# Editing a nanobody against a DUF4160 protein

The target is a bacterial DUF4160 domain-containing protein: MVLGFNHNVRYRDEIFHVQTEDSGIDHPHFITLLFKGGVILCSKKTSYADILKTENLHAVVEELMKEQHKEMMRRLKSGEFDDRAFPSGKTL

The starting nanobody, numbered sequentially along its chain: QLQLVESGGGLVQAGGSLRLSCTASGSAFLMGWFRQGPGKEREFVAVINVDLGTTNYVDSVKGRFTISRDNAKNTLYLQMNSLKSEDTAVYYCAAILSVSDVSWYWGKGTRVTVSS

Co-folded model of the target and the binder:
């Protein structure tokens, strides 16, 4: 089991939270969640079942989790979730 | 589809050195080396993150083996120093293409024999 990642991210003067956690070898996947104010805006689940037989699996999964975590932050900053995150639509 | 072509295997005396190469036909997120000794399961040797350059090794090769790559040639290397008889194996190049497709893609392998 790989220790997770958690970051608060400021975007357009609001605070978002990105969290990525490994479910361990019994449920071989890791999940990234994007939050605003306790509401989940996005989730992404990635299975690593096909690589379970890898020795040093912990190191490989850690690299994969880092990339998915960073990708969620990039998706937020690109405006992908603006409609749900800012429903009053004051920009544009 | 990704193609991985290894080269550089051969016969070497214990204490010697050998450098393996792997040319990839496309982009990958992680690249690495595995090996399969006689009567054993395929085991992890080393991995490199293609973009960041971070590396990880199985303990038995730390300090003796160095994984690296040449981005311009899309070529992965394994420098093997201070070789031991227990390093005798078929060495496989391997890759994970992206976080969207988490599976090892394998080369055909190259044989390394370490004699005493």
């Amino acid at each position: 089991m790989v220790l997770g990642f958690n970051h608060n991210v400021r975007y357009r003067d609001e605070i978002f939270h990105v969290q990525t956690e490994d479910s361990g070898i019994d449920h071989p996947h890791f999940i990234t969640l994007l939050f605003k104010g306790g509401v989940i805006l996005c989730s992404k689940k990635t299975s690593y079942a096909d690589i379970l037989k890898t020795e040093n699996l912990h190191a490989v999964v850690e690299e994969l989790m880092k990339e998915q975590h960073k990708e969620m932050m990039r998706r937020l900053k690109s405006g992908e979730f603006d409609d749900r995150a800012f429903p009053s639509g004051k920009t544009l | 589809q990704l193609q991985l072509v290894e080269s550089g295997g051969g016969l070497v005396q214990a204490g010697g050195s050998l450098r393996l190469s792997c040319t990839a036909s496309g982009s990958a997120f992680l690249m690495g080396w595995f090996r399969q000794g006689p009567g054993k399961e395929r085991e992890f040797v080393a991995v490199i993150n293609v973009d960041l350059g971070t590396t990880n090794y199985v303990d038995s090769v730390k300090g003796r083996f160095t994984i690296s790559r040449d981005n311009a040639k899309n070529t992965l290397y394994l420098q093997m120093n201070s070789l031991k008889s227990e390093d005798t194996a078929v060495y496989y190049c391997a890759a994970i293409l992206s976080v969207s497709d988490v599976s090892w893609y394998w080369g055909k392998g190259t044989r390394v024999t370490v004699s005493s």

All structures and binding outcomes here are computed, and none has been checked by experiment.

## N to L at position 49

Does N to L at position 49 enhance predicted affinity over the starting baseline?

Prediction: No, it is greatly diminished.

Binder N49 hydrogen-bonds to target E63, which leucine's side chain cannot do. The mutant has no reliable pose, suggesting that this bond matters. N49 stays.

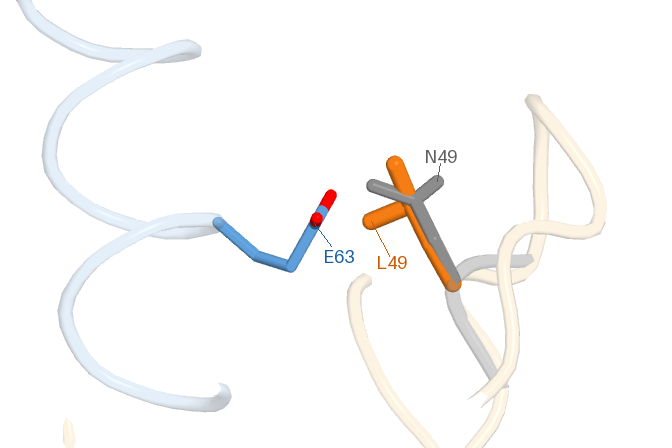
N to L at position 49, overlaid on the earlier pose, with the old side chain gray, the new orange and target E63 blue. In every panel, a dashed line is a polar contact in that particular model; a bond that most other predictions lack is treated as absent in the text.

## N to I at position 56

Does N to I at position 56 leave predicted binding intact?

Prediction: Yes, and it improves it.

Binder N56 hydrogen-bonds to target N56 and touches A59. Isoleucine gives up the bond but rests against target N56, A59 and V60, a patch that seems to suit a nonpolar partner. Elsewhere, contacts rearrange, and binder S100 gains a hydrogen bond to target K44. This mutant becomes the baseline.

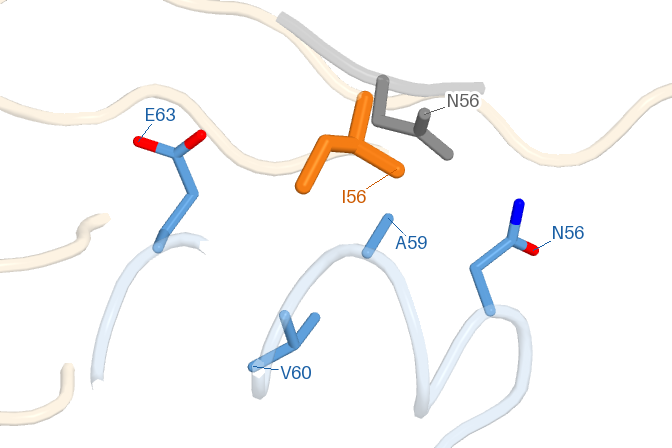
N to I at position 56, with target N56, A59, V60 and E63.

## T to V at position 54

Is T to V at position 54 worth synthesizing for tighter binding?

Prediction: Probably not; binding looks unchanged.

In this baseline, binder T54 simply leans on target E63, and the similarly shaped valine does likewise. T54 stays.

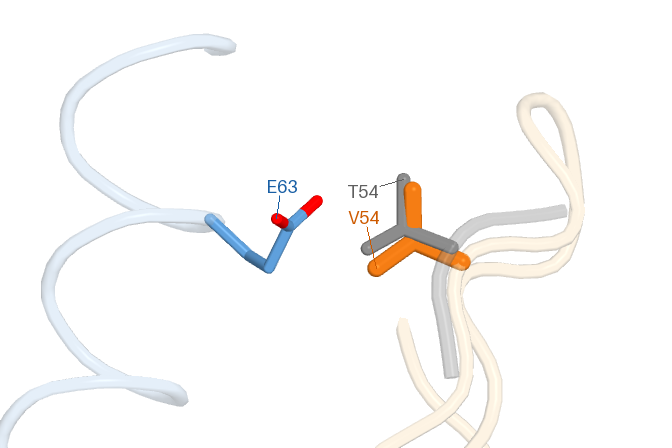
T to V at position 54, beside target E63.

## V to M at position 102

Is V to M at position 102 expected to enhance or reduce affinity?

Prediction: Expected to reduce it.

Binder V102 nestles among target Y48, I51 and L64. Methionine keeps L64 but trades the others for T46 and Q68, and the pose shifts. The longer chain probably fits poorly, and V102 stays.

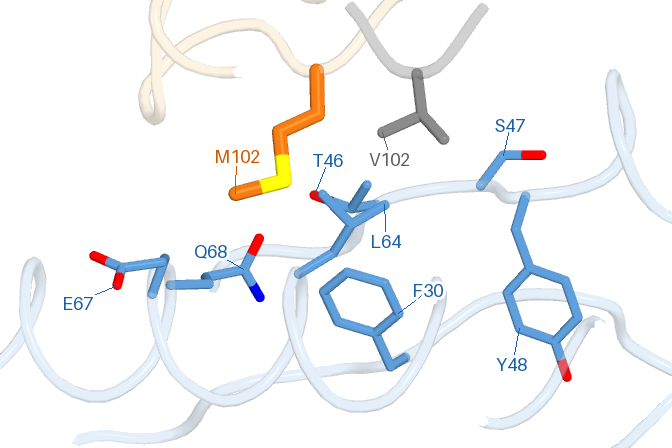
V to M at position 102, with target residues including T46, Y48, L64 and Q68.

## W to F at position 104

Would W to F at position 104 be worth keeping?

Prediction: No, binding declines sharply.

Binder W104 lies against target I51 and hydrogen-bonds to target T54. Phenylalanine is smaller and lacks the ring NH, which may explain why the mutant cannot be placed with confidence. W104 remains.

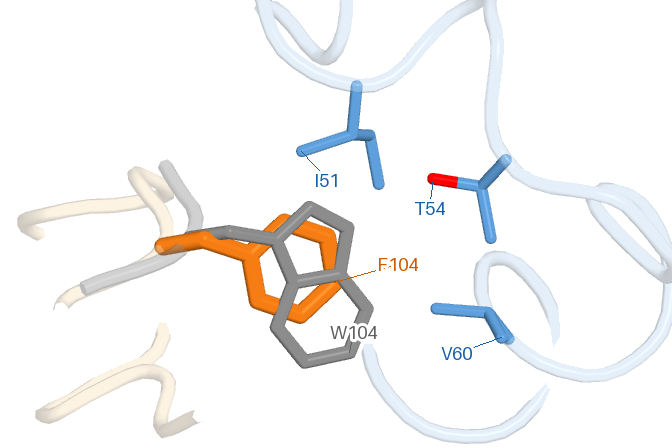
W to F at position 104, on the earlier pose, with target I51, T54 and V60.

## F to H at position 29

Is F to H at position 29 beneficial, detrimental or neutral?

Prediction: Strongly detrimental.

Binder F29 covers target E63, L64 and E67 along a helix. With histidine, no dependable pose emerges, perhaps because a polar ring suits the surface around L64 poorly. The edit is dropped.

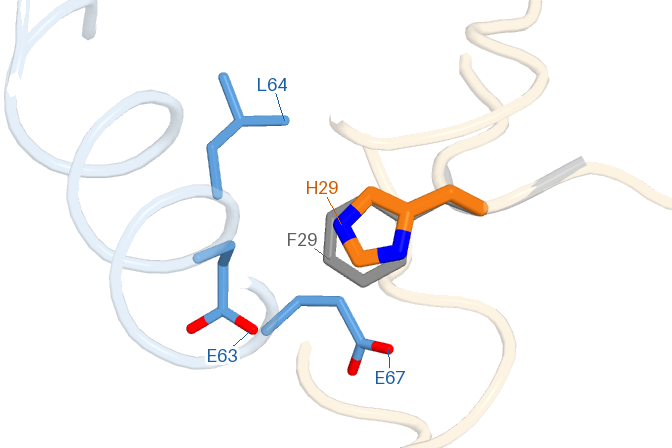
F to H at position 29, on the earlier pose, with target E63, L64 and E67.

## L to K at position 52

Does L to K at position 52 raise predicted affinity above the baseline?

Prediction: No, it is comparable.

Binder L52 only grazes target K70. Lysine forms a salt bridge with target E63 but also approaches the positive K66, so attraction and repulsion may cancel. L52 stays.

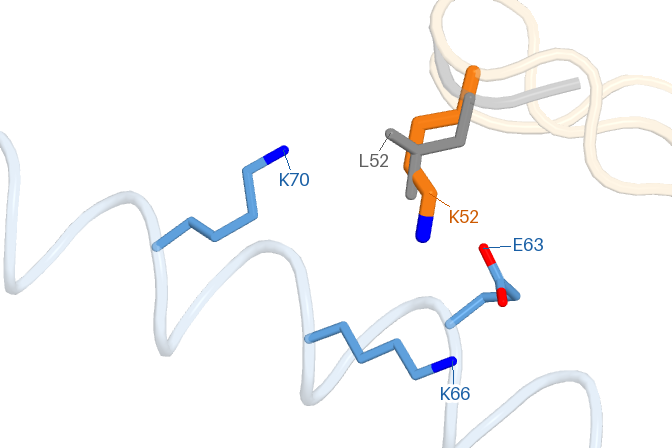
L to K at position 52, with target E63, K66 and K70.

## V to Y at position 99

Does V to Y at position 99 preserve predicted binding?

Prediction: No, it impairs binding.

Binder V99 touches target L64 and E67. Tyrosine also reaches Q68 and E71, but binder S100 loses its hydrogen bond to target K44. The added bulk may disturb the binder's loop, and V99 stays.

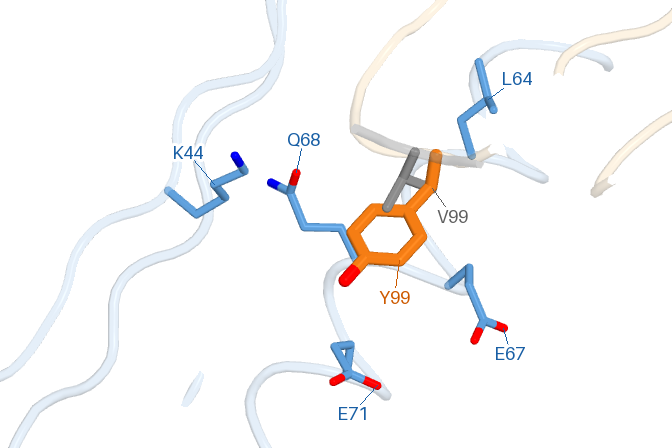
V to Y at position 99, with target K44, L64, E67, Q68 and E71.

## V to Y at position 102

Is V to Y at position 102 worth making for tighter binding?

Prediction: No, it probably binds far worse.

The space binder V102 fills between target Y48, I51 and L64 is likely too tight for an aromatic ring. The mutant lacks a convincing pose and is set aside.

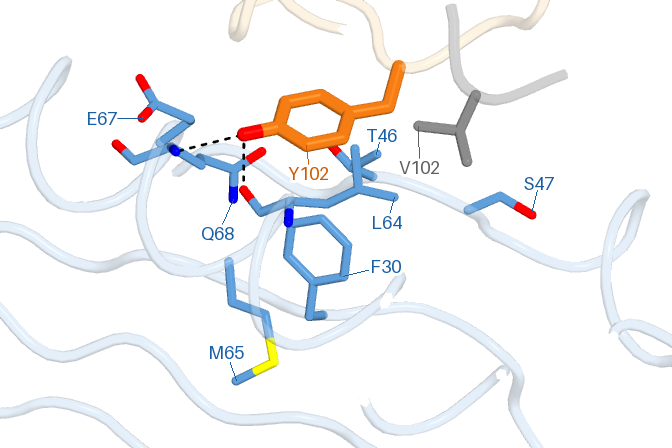
V to Y at position 102, with target residues including T46, L64 and Q68.

## I to V at position 56

Should we expect I to V at position 56 to raise or lower affinity?

Prediction: Expected to lower it.

Binder I56 spans target N56, A59 and V60, while valine, one carbon smaller, reaches only A59. Reach apparently matters along with nonpolar character. I56 stays.

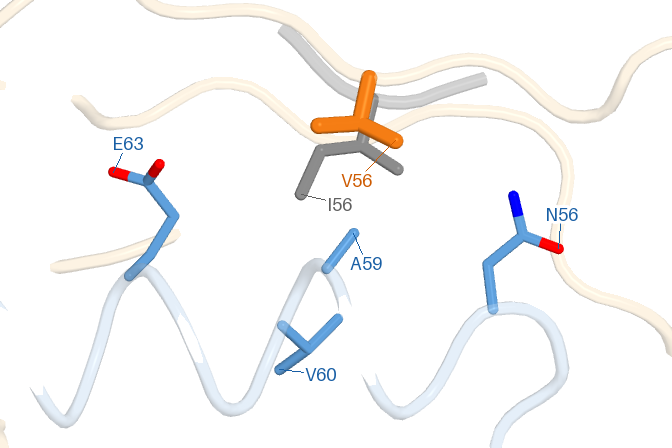
I to V at position 56, with target N56, A59, V60 and E63.

## N to H at position 49

Would N to H at position 49 be worth adopting?

Prediction: No, binding falls steeply.

Histidine can donate a hydrogen bond, but its ring may not reproduce the geometry binder N49 has with target E63. As with leucine, the pose is uncertain. N49 remains.

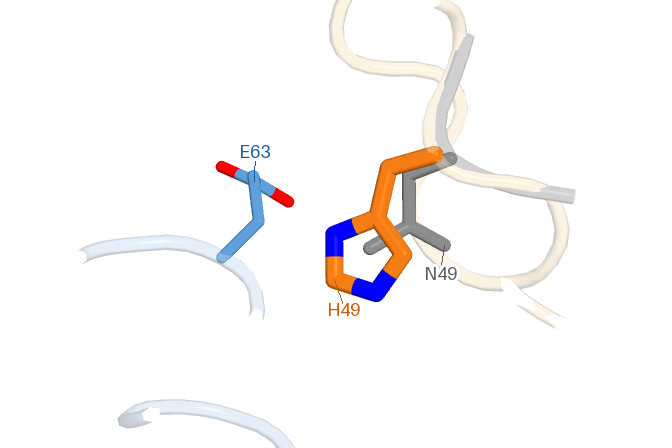
N to H at position 49, on the earlier pose, beside target E63.

## S to R at position 103

Which label fits S to R at position 103: beneficial, detrimental or neutral?

Prediction: Beneficial.

Binder S103 hydrogen-bonds to target D50, whereas arginine merely brushes D50 and I51. These contacts do not explain the gain, though a positive charge near D50 might help. R103 joins I56 in the baseline.

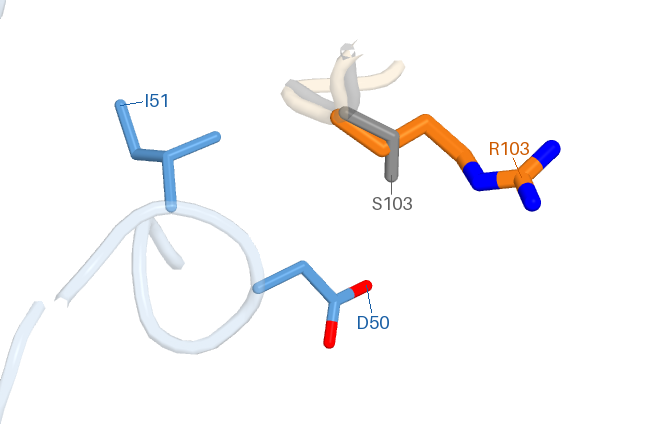
S to R at position 103, with target D50 and I51.

## T to V at position 54, alongside R103

Does T to V at position 54 enhance predicted affinity over this new baseline?

Prediction: No, it is comparable.

Either binder residue again rests on target E63, so threonine's hydroxyl appears dispensable. T54 stays.

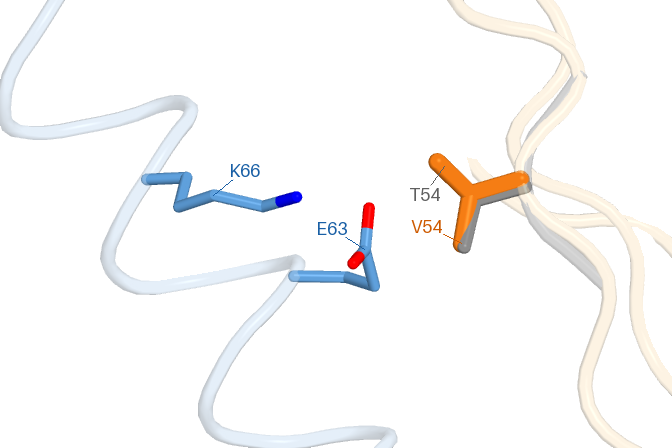
T to V at position 54, with target E63 and K66.

## L to T at position 30

Does L to T at position 30 leave modelled binding intact?

Prediction: No, it impairs binding severely.

Binder L30 only skims target V60, E63 and L64, yet threonine leaves the complex without a trustworthy pose. Such light contacts do not account for so large a loss. L30 stays.

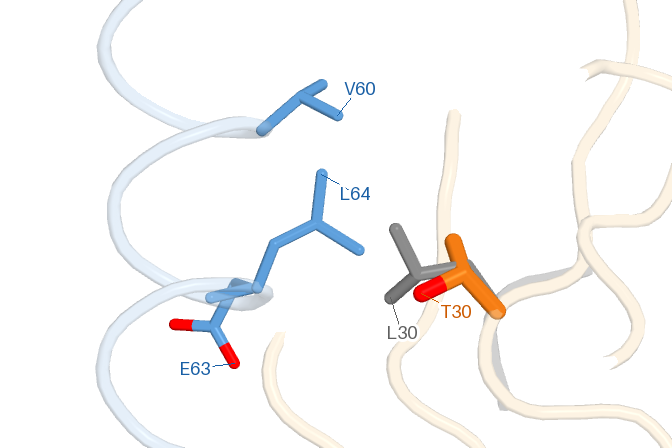
L to T at position 30, on the earlier pose, with target V60, E63 and L64.

## V to L at position 102

If the goal is tighter binding, is V to L at position 102 worth synthesizing?

Prediction: No, it probably binds much worse.

Binder V102 now contacts target T46, Y48, I51 and L64. Leucine is also nonpolar, but yields no reliable placement. Together with methionine and tyrosine, this suggests a site shaped for compact valine, which stays.

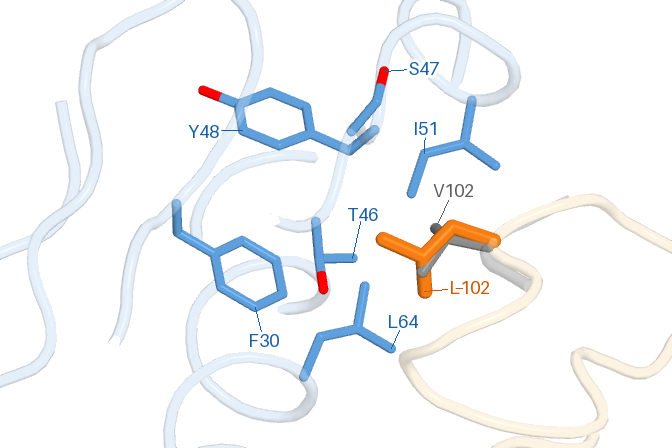
V to L at position 102, on the earlier pose, with target residues including Y48, I51 and L64.

## F to Y at position 29

Is F to Y at position 29 expected to strengthen or weaken binding?

Prediction: Expected to weaken it.

Tyrosine keeps binder F29's contact with target E67 and hydrogen-bonds to E71, but leaves E63 and L64. The new bond apparently fails to repay the lost packing. The baseline is unchanged.

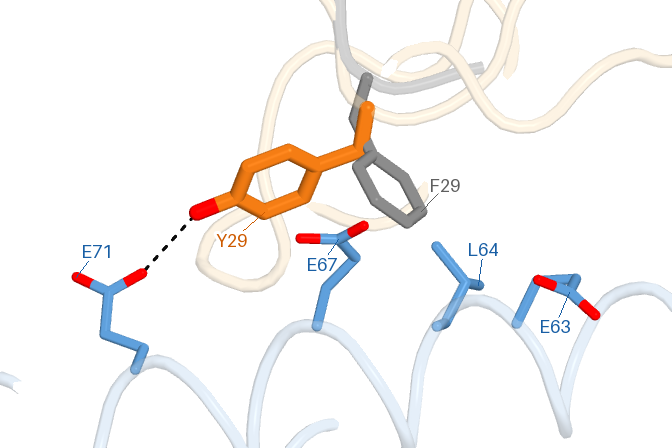
F to Y at position 29, with target E63, L64, E67 and E71.

## F to L at position 29

If adopted, would F to L at position 29 be worth keeping?

Prediction: Yes, binding improves.

Leucine drops phenylalanine's contact with target E63 but retains L64 and E67. Binder I96 gains packing against target L64, as does binder W104 against target T54. A smaller, still nonpolar side chain may let the interface settle closer. L29 is kept.

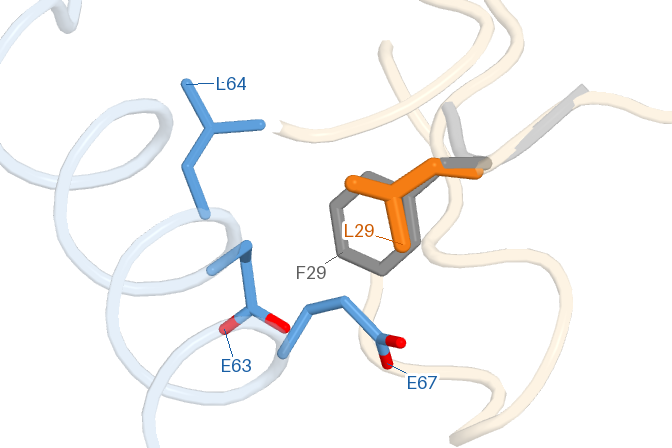
F to L at position 29, with target E63, L64 and E67.

## The design with L29, I56 and R103

The best design carries F to L at position 29, N to I at position 56 and S to R at position 103. It has a confidently modelled interface and is predicted to bind far better than the start.

Its sequence: QLQLVESGGGLVQAGGSLRLSCTASGSALLMGWFRQGPGKEREFVAVINVDLGTTIYVDSVKGRFTISRDNAKNTLYLQMNSLKSEDTAVYYCAAILSVSDVRWYWGKGTRVTVSS

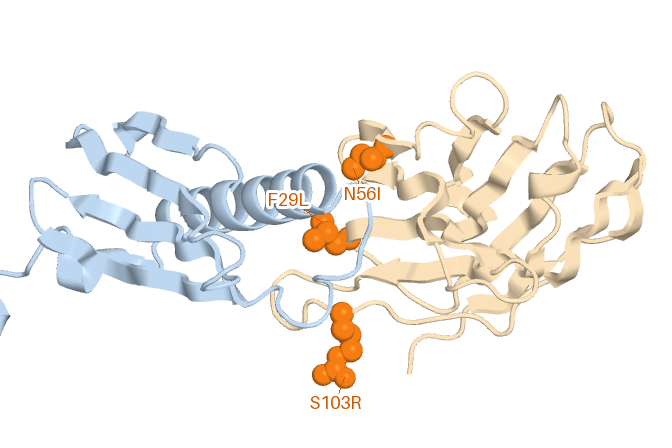
The final complex, with the target pale blue, the binder pale orange and side chains that differ from the start as orange spheres.

## What this target wants

The predictions favor well-fitted nonpolar side chains against target I51, A59, V60 and L64. On the binder, that means leucine at 29 and 30, isoleucine at 56, and valine at 99 and 102. They also favor two hydrogen-bond donors: binder N49 for target E63, and binder W104 for target T54. Arginine is preferred over serine at binder position 103, for less clear reasons, while the edits at 52 and 54 make little difference.

The same predictions argue against enlarging binder residues 99 or 102, shrinking 30, 56 or 104, replacing N49, or putting a polar ring at 29. Fit appears to matter more here than simply touching more of the target.